# Mutating a helical minibinder against a DUF4274 protein

The target, a DUF4274 domain-containing protein from Anaerolineae: MKNMKRSREKASRESGQSLPMPEQRKRLLIERTFTQHEFDRISLGLIAHEMEDKWFVFAEDMQVNFHRSWTGHCIYQIRLEKRDEEYAVAEAWVNRDQEQYRNNDDDYDIALLFFLIDNFLLGKNTPFPLRGDLPENLPKGIYQHNVSGTAHPEIKTKKK

The starting binder, 72 residues long: SNKYVIIFFGPIVQFMTNRPGASDEEIIEYMKKFAKSQGINLSEEEFKEILKEAKEYIKTPEGQELKKIFQI

Here is the predicted structure of the unmutated complex.
């Protein structure tokens, strides 16, 4: 029987900078469900402790808020609903205020949101998604460090 | 431009944007942390030169376009 003694501290709104999701936002069309165990881990969120920790995540009332740790800008919000034995994404939103977040590719944002959930909240090994419009001569890992602060295997997102 | 100017551009722009008024010493300390995470070994003088060049590159149209990629 595995005994996981190191519990992750639950993030709250006060655990970091949290600015509101702006009115300039867009709904993401997501179909994903989580087990009870996954939901419990997602609900713990993520506290940024070092400058290299680029995300701050906290949950309130079945809503999970994804903030850039340095600025407090809210990039994603998802609302979960319990459906039978699972939790489903009922709503998902992405920041579309160009002063706060300069991306307009919904498929990239879905991939990045899943990367954040999978890797930072659930401890999985989903590759980091690269934007399809990055300059070809940009050194490997530089964009990922700016976004996530960590080094993961990368994959180009297929977007036209 | 110096390859290290491009490599350090994102971290420098991110730090300067989020910590307005930061001293060059503060920016260089962040550059050193980034360099360590990337396995890059540079002298103090090289860090200073890269920062100086990056500040000039930001002023160019090419630098402004690259900055948009790192705006997150």
């Amino acid at each position: 029987m595995k005994n996981m003694k190191r519990s992750r501290e639950k993030a709250s709104r006060e655990s970091g900078q949290s600015l509101p999701m702006p009115e300039q936002r867009k709904r993401l069309l997501i179909e994903r469900t989580f087990t009870q165990h996954e939901f419990d881990r997602i609900s713990l969120g993520l506290i940024a402790h070092e400058m290299e920790d680029k995300w701050f995540v906290f949950a309130e009332d079945m809503q999970v808020n994804f903030h850039r740790s340095w600025t407090g800008h809210c990039i994603y919000q998802i609302r979960l609903e319990k459906r039978d034995e699972e939790y489903a994404v009922a709503e998902a939103w992405v920041n579309r205020d160009q002063e706060q977040y300069r991306n307009n590719d919904d498929d990239y944002d879905i991939a990045l949101l899943f990367f954040l959930i999978d890797n930072f909240l659930l401890g999985k090994n989903t590759p980091f998604p690269l934007r399809g419009d990055l300059p070809e001569n940009l050194p490997k890992g530089i964009y990922q460090h700016n976004v996530s602060g960590t080094a993961h295997p990368e994959i180009k997102t297929k977007k036209k | 431009s110096n390859k290290y100017v491009i490599i350090f551009f994102g971290p420098i722009v991110q730090f300067m944007t989020n910590r307005p008024g930061a001293s060059d010493e503060e920016i260089i300390e962040y550059m050193k942390k980034f360099a360590k995470s990337q396995g890059i070994n540079l002298s103090e003088e090289e860090f200073k030169e890269i920062l100086k060049e990056a500040k000039e590159y930001i002023k160019t149209p090419e630098g402004q376009e690259l900055k948009k990629i790192f705006q997150i």

The site combined a short target helix spanning G141 to V147, the loop before it (including L138 and P139), and other loops carrying M51, W70 and R102. The binder's first two helices met target M51 and W70 through F15 and Y30. At its C-terminal end, F70 lay against the target helix and I72 reached target R68, Y101 and V147.

All structures and outcomes here are computational predictions, plausible guesses rather than measured results. Each step was compared with the parent sequence, the best design up to that point.

## Step 1: P20L+K33M

P20L+K33M scored above the starting design and became the parent sequence. In binder helix 2, K33 had only grazed target E52, whereas methionine packed against both E52 and M51, plausibly a better use of that partly greasy surface. Neither residue at position 20 held a steady contact, though removing proline may have steadied helix 1.

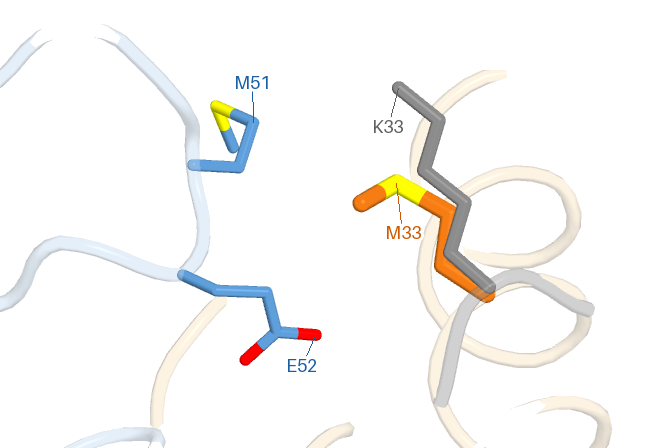
K33M beside target M51 and E52, with the old side chain gray, the new one orange and target residues blue. The close-ups each come from a single predicted structure, whose polar contacts are dashed; the text counts only contacts that most of the models share.

## Step 2: F15L+F70N

F15L+F70N was predicted to be very harmful, and the model could no longer place the binder reliably. F15 had covered target M51 and W70, while F70 had nestled among target L138, I142, Y143 and N146. Small, polar asparagine seems a poor filler for that hydrophobic pocket, but either mutation could have been responsible.

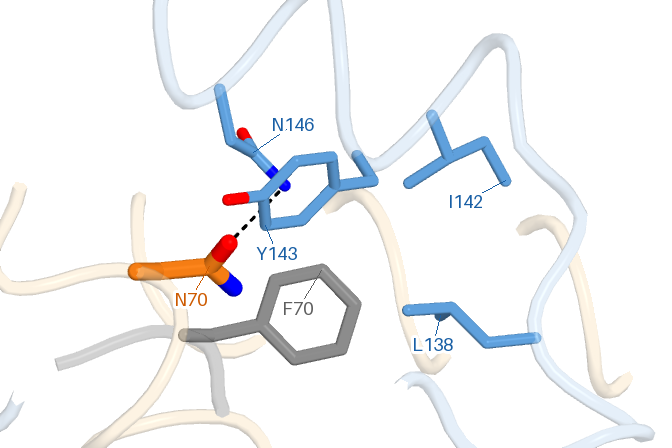
F70N among target L138, I142, Y143 and N146.

## Step 3: R19Y+M33K

R19Y+M33K scored below the parent sequence. Tyrosine kept arginine's contact with target W70 and added M51, but the lysine restored at 33 gave up M51 and scarcely reached target E52. This suggested that methionine had contributed in step 1.

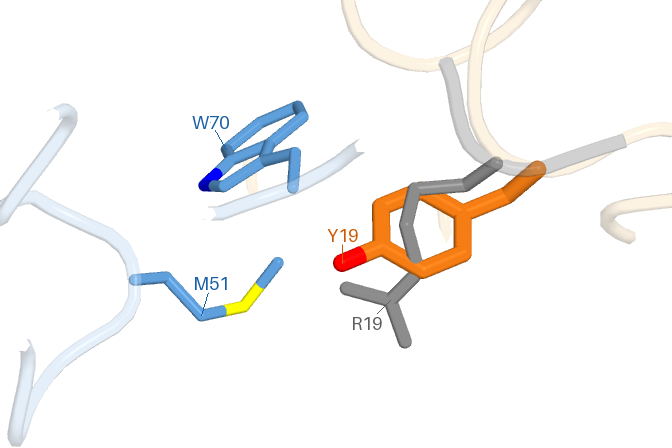
R19Y near target M51 and W70.

## Step 4: Y4W+F15Q+R19Y

Y4W+F15Q+R19Y scored far above the parent sequence and replaced it. The binder shifted: Q15 kept target W70 but released M51, and Y19 rested on target T71 where arginine had touched W70. Binder M16 took up M51 and F8 settled onto target L138 and P139, while Q14 lost its contacts. Position 4 had no stable partner before or after. The new hydrophobic packing may explain the gain, which no single mutation could claim.

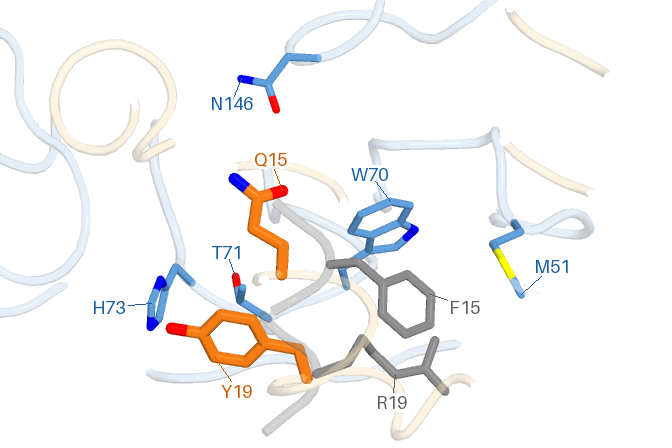
F15Q and R19Y near target M51, W70, T71, H73 and N146.

## Step 5: Q15I+I69V

The model rated Q15I+I69V as strongly harmful. Isoleucine still touched target W70, and valine in helix 4 still touched target P135 and Y143, though the backbone hydrogen bond to target R131 disappeared. The binder also moved, losing the F8 and M16 contacts from step 4, which may have mattered more than the local changes.

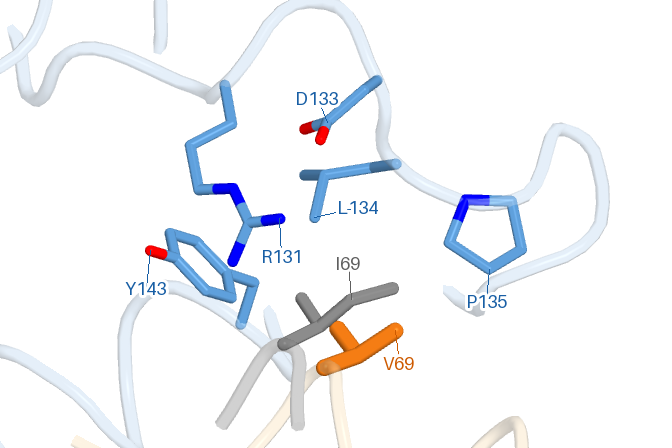
I69V near target R131, L134, P135 and Y143.

## Step 6: F8R+F34G

F8R+F34G fell far below the parent sequence, with no trustworthy binding mode. F8 had lain on target L138 and P139, and F34 on target G141, I142 and H145. Arginine brought charge to a nonpolar patch, while glycine removed a ring and probably weakened helix 2.

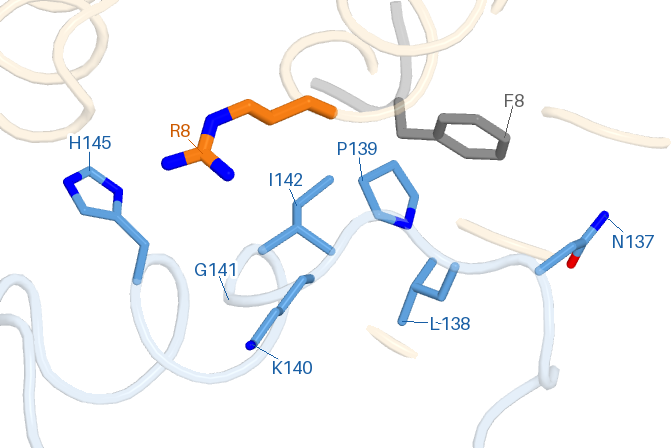
F8R by target L138, P139 and I142.

## Step 7: F9Y+M33F

A large drop in score followed F9Y+M33F. Binder F9 and M33 had both touched target H145. Tyrosine held no lasting contact, and phenylalanine kept only target E52. Apparently neither an added hydroxyl nor a rigid ring fitted around the histidine, though their costs could not be separated.

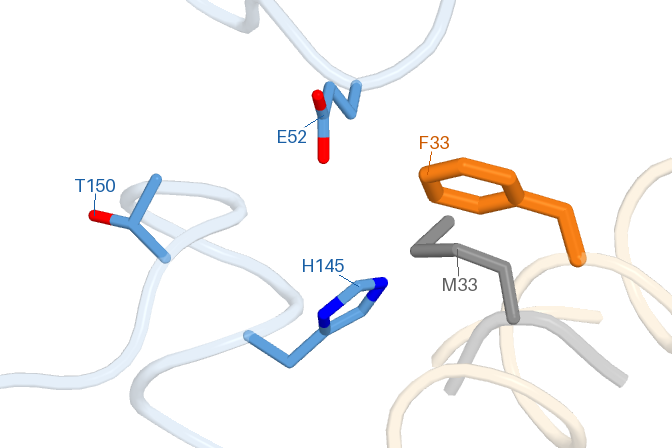
M33F near target E52, H145 and T150.

## Step 8: P11F+T17I+Y19K

P11F+T17I+Y19K was predicted to be harmful. The local changes explained little: F11 just brushed target N146, position 17 stayed off the interface, and lysine touched target T71 as tyrosine had. Elsewhere, binder N2 and W4 gained contacts with the target loop around P135 and P139, while F8 left it.

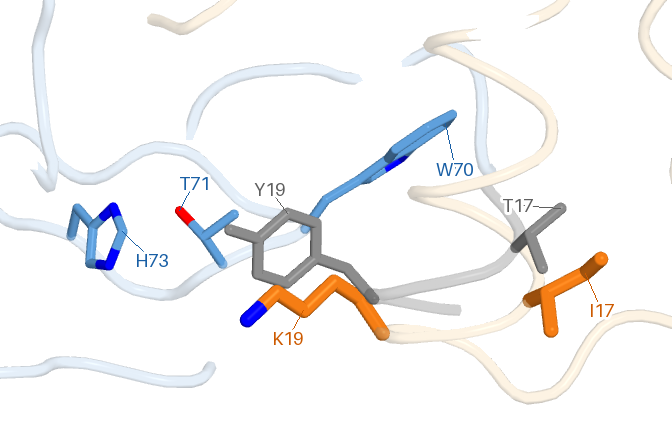
Y19K and T17I, with target W70, T71 and H73.

## Step 9: I12R+Q71H

I12R+Q71H scored far lower, and the binder's placement became uncertain. I12 had packed against target W70 and N146, probably a cramped spot for a long, charged arginine. Binder Q71 had run along target Q100 and R102, hydrogen bonding to the backbone of E99 and R102, an arrangement that the stiffer histidine may not have preserved.

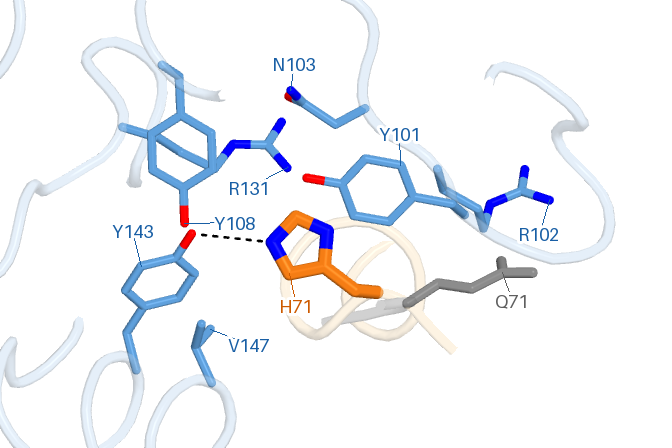
Q71H near target Y101, R102 and N103.

## Step 10: K68R+I69V

K68R+I69V came out as very harmful in the prediction. Arginine, like lysine, left a positive charge next to target R102. Valine kept target Y143 and R131 but lost P135, and binder F8 again left target L138 and P139. Both I69V variants had fared badly, hinting that isoleucine's extra carbon mattered, although valine was never tested alone.

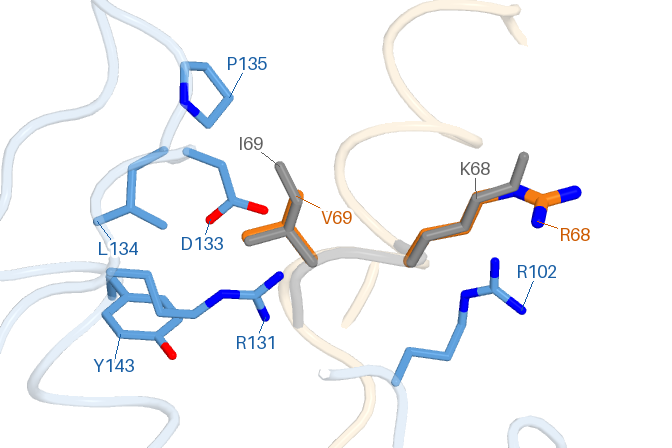
I69V and K68R near target R102, R131, P135 and Y143.

## Step 11: Y30Q+F70N

With Y30Q+F70N the score fell steeply and no convincing complex emerged. Binder Y30 had packed against target M51, E52, W70 and H145 while hydrogen bonding to K54 and H145. Glutamine can form hydrogen bonds but lacks the ring's reach and flat face, and asparagine again stripped position 70 of its aromatic bulk.

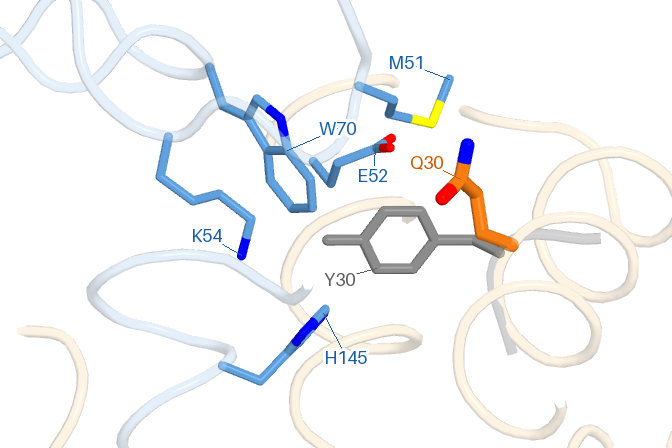
Y30Q, laid onto the earlier design's pose, among target M51, E52, K54, W70 and H145.

## Step 12: Y19L+F70Y

Y19L+F70Y also scored far below the parent sequence and lacked a dependable pose. Leucine replaced the ring that had rested on target T71, and tyrosine added a hydroxyl at position 70. The pocket formed by target L138, I142 and Y143 may have no room or partner for that group, though Y19L could share the blame.

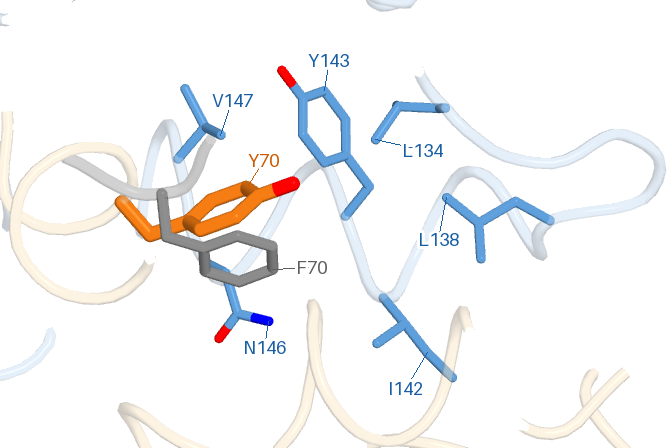
F70Y among target L138, I142, Y143 and N146.

## Step 13: F9M+Y30R

The predicted harm from F9M+Y30R was large, and the binder found no well-defined position. Both original rings had touched target H145. Arginine at 30 would also bring positive charge toward target K54, where tyrosine had offered a hydrogen bond.

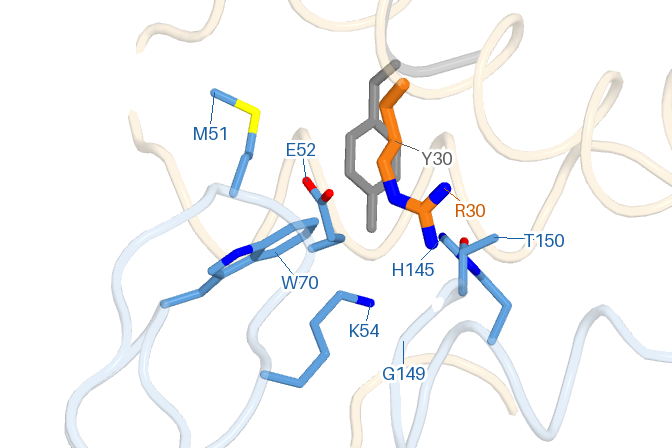
Y30R, superposed on the earlier design's pose, near target M51, K54, W70 and H145.

## Step 14: F8L+F34G

F8L+F34G scored far beneath the parent sequence, again without a credible complex. Unlike arginine in step 6, leucine kept position 8 hydrophobic for target L138 and P139. Suspicion therefore fell on the shared F34G, which would uncover target I142 and H145, though leucine may also have been inadequate.

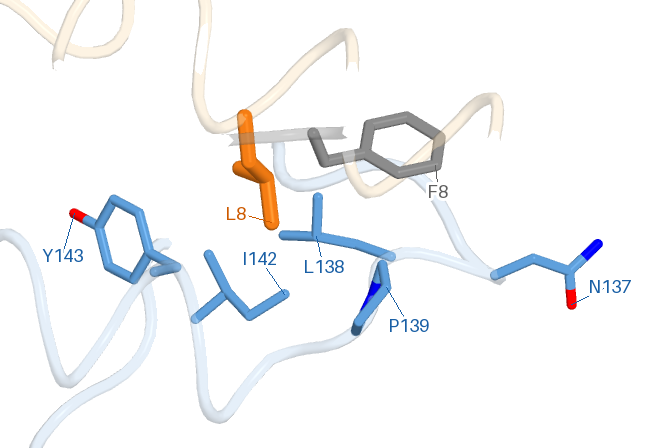
F8L beside target L138, P139 and I142.

## Step 15: V5L+F34I+Q38K

V5L+F34I+Q38K was harmful by the model's estimate. Isoleucine at 34 kept target H145 but lost G141 and I142, as if too short to span them. Leucine at 5 lost valine's contact with target P139. Lysine at 38 lost glutamine's faint contact with target K140, perhaps through charge repulsion.

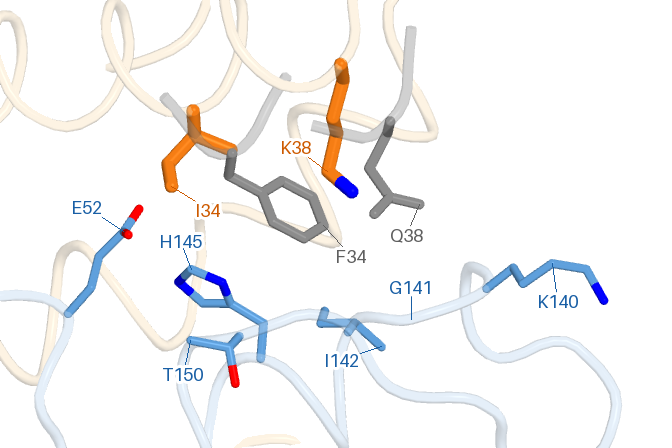
F34I and Q38K near target K140, G141, I142 and H145.

## Step 16: F9Q+Q71H+I72W

F9Q+Q71H+I72W scored far lower and could not be docked with confidence. Binder I72 had tucked among target W55, R68, I75, Y101 and V147, a pocket that tryptophan probably overfilled. The variant also removed the F9 ring from target H145 and repeated Q71H, leaving several possible causes.

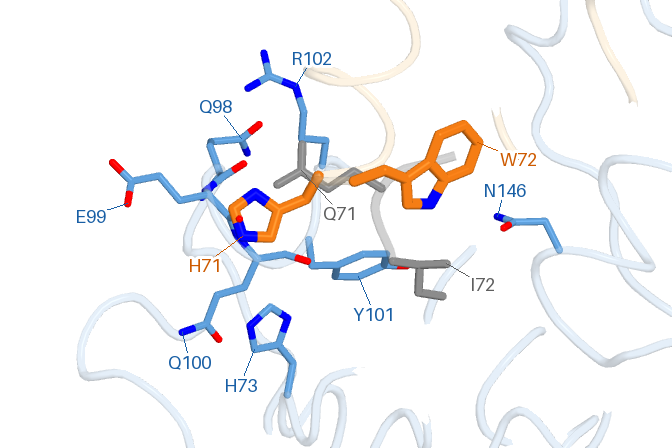
Q71H and I72W, overlaid on the earlier design's pose, by target E99, Q100, Y101 and R102.

## Step 17: F8Y+P11F

F8Y+P11F was predicted to be helpful and became the parent sequence. Where phenylalanine had lain on target L138 and P139, tyrosine packed against target I142 and N146 and hydrogen bonded to H145. Binder W4 took over the vacated loop, covering target P135 through P139 and hydrogen bonding to N137. F11 only skimmed target N146, as in step 8. The contacts thus pointed to Y8, although losing proline may have helped helix 1 adjust.

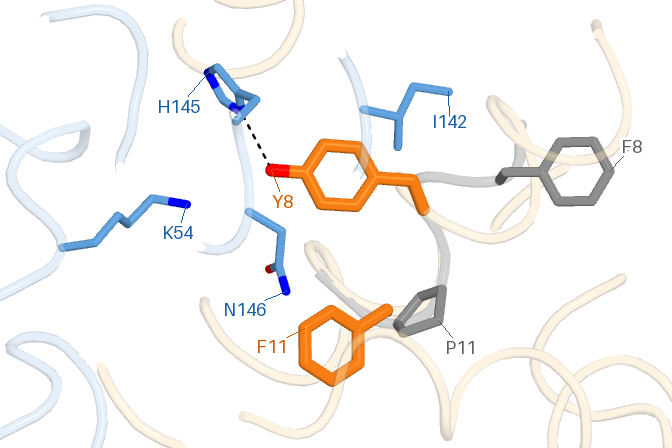
F8Y and P11F near target I142, H145 and N146, with the old binder laid onto the new pose.

## Step 18: W4Y+I12L

W4Y+I12L was predicted to be harmless, scoring about level with the parent sequence, which was retained. Tyrosine kept target P135, N137 and L138 but lost P139 and the N137 hydrogen bond. Leucine touched target W70 as isoleucine had. Both positions appeared to tolerate a similar side chain.

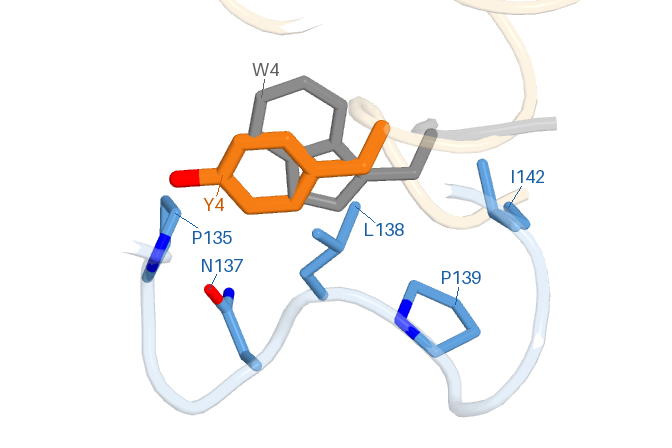
W4Y against target P135, N137, L138 and P139.

## The best design

The step 17 design was best overall, scoring far above the start with a confidently modelled interface. It carried Y4W+F8Y+P11F+F15Q+R19Y+P20L+K33M, and its L20 now packed against target M51 and W70.

Its sequence: SNKWVIIYFGFIVQQMTNYLGASDEEIIEYMKMFAKSQGINLSEEEFKEILKEAKEYIKTPEGQELKKIFQI

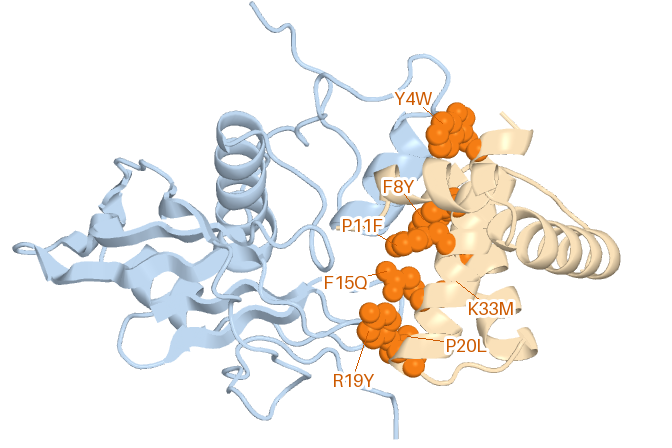
The final complex, with the target pale blue, the binder pale orange and side chains that differ from the start as orange spheres.

## What this target wants

The predictions favored aromatic side chains around the target helix: binder Y8 and Y30 packing and hydrogen bonding near H145, F34 spanning I142 and H145, and F70 filling the pocket by L138 and I142. Tryptophan or tyrosine at binder position 4 suited the target's P135 loop. Around target M51 and W70, they favored nonpolar chains at binder positions 12, 16 and 20, with glutamine at 15, tyrosine at 19 and methionine at 33 nearby. At the binder's C-terminus, they favored keeping I69, Q71 and I72, the last two hydrogen bonding to target R102 and R68 through their backbone.

The predictions disfavored variants that replaced F9, Y30, F34 or F70, put arginine at 8 or 12, shortened I69, put histidine at 71 or enlarged I72. Because mutations always came in groups, these preferences are inferences from combinations.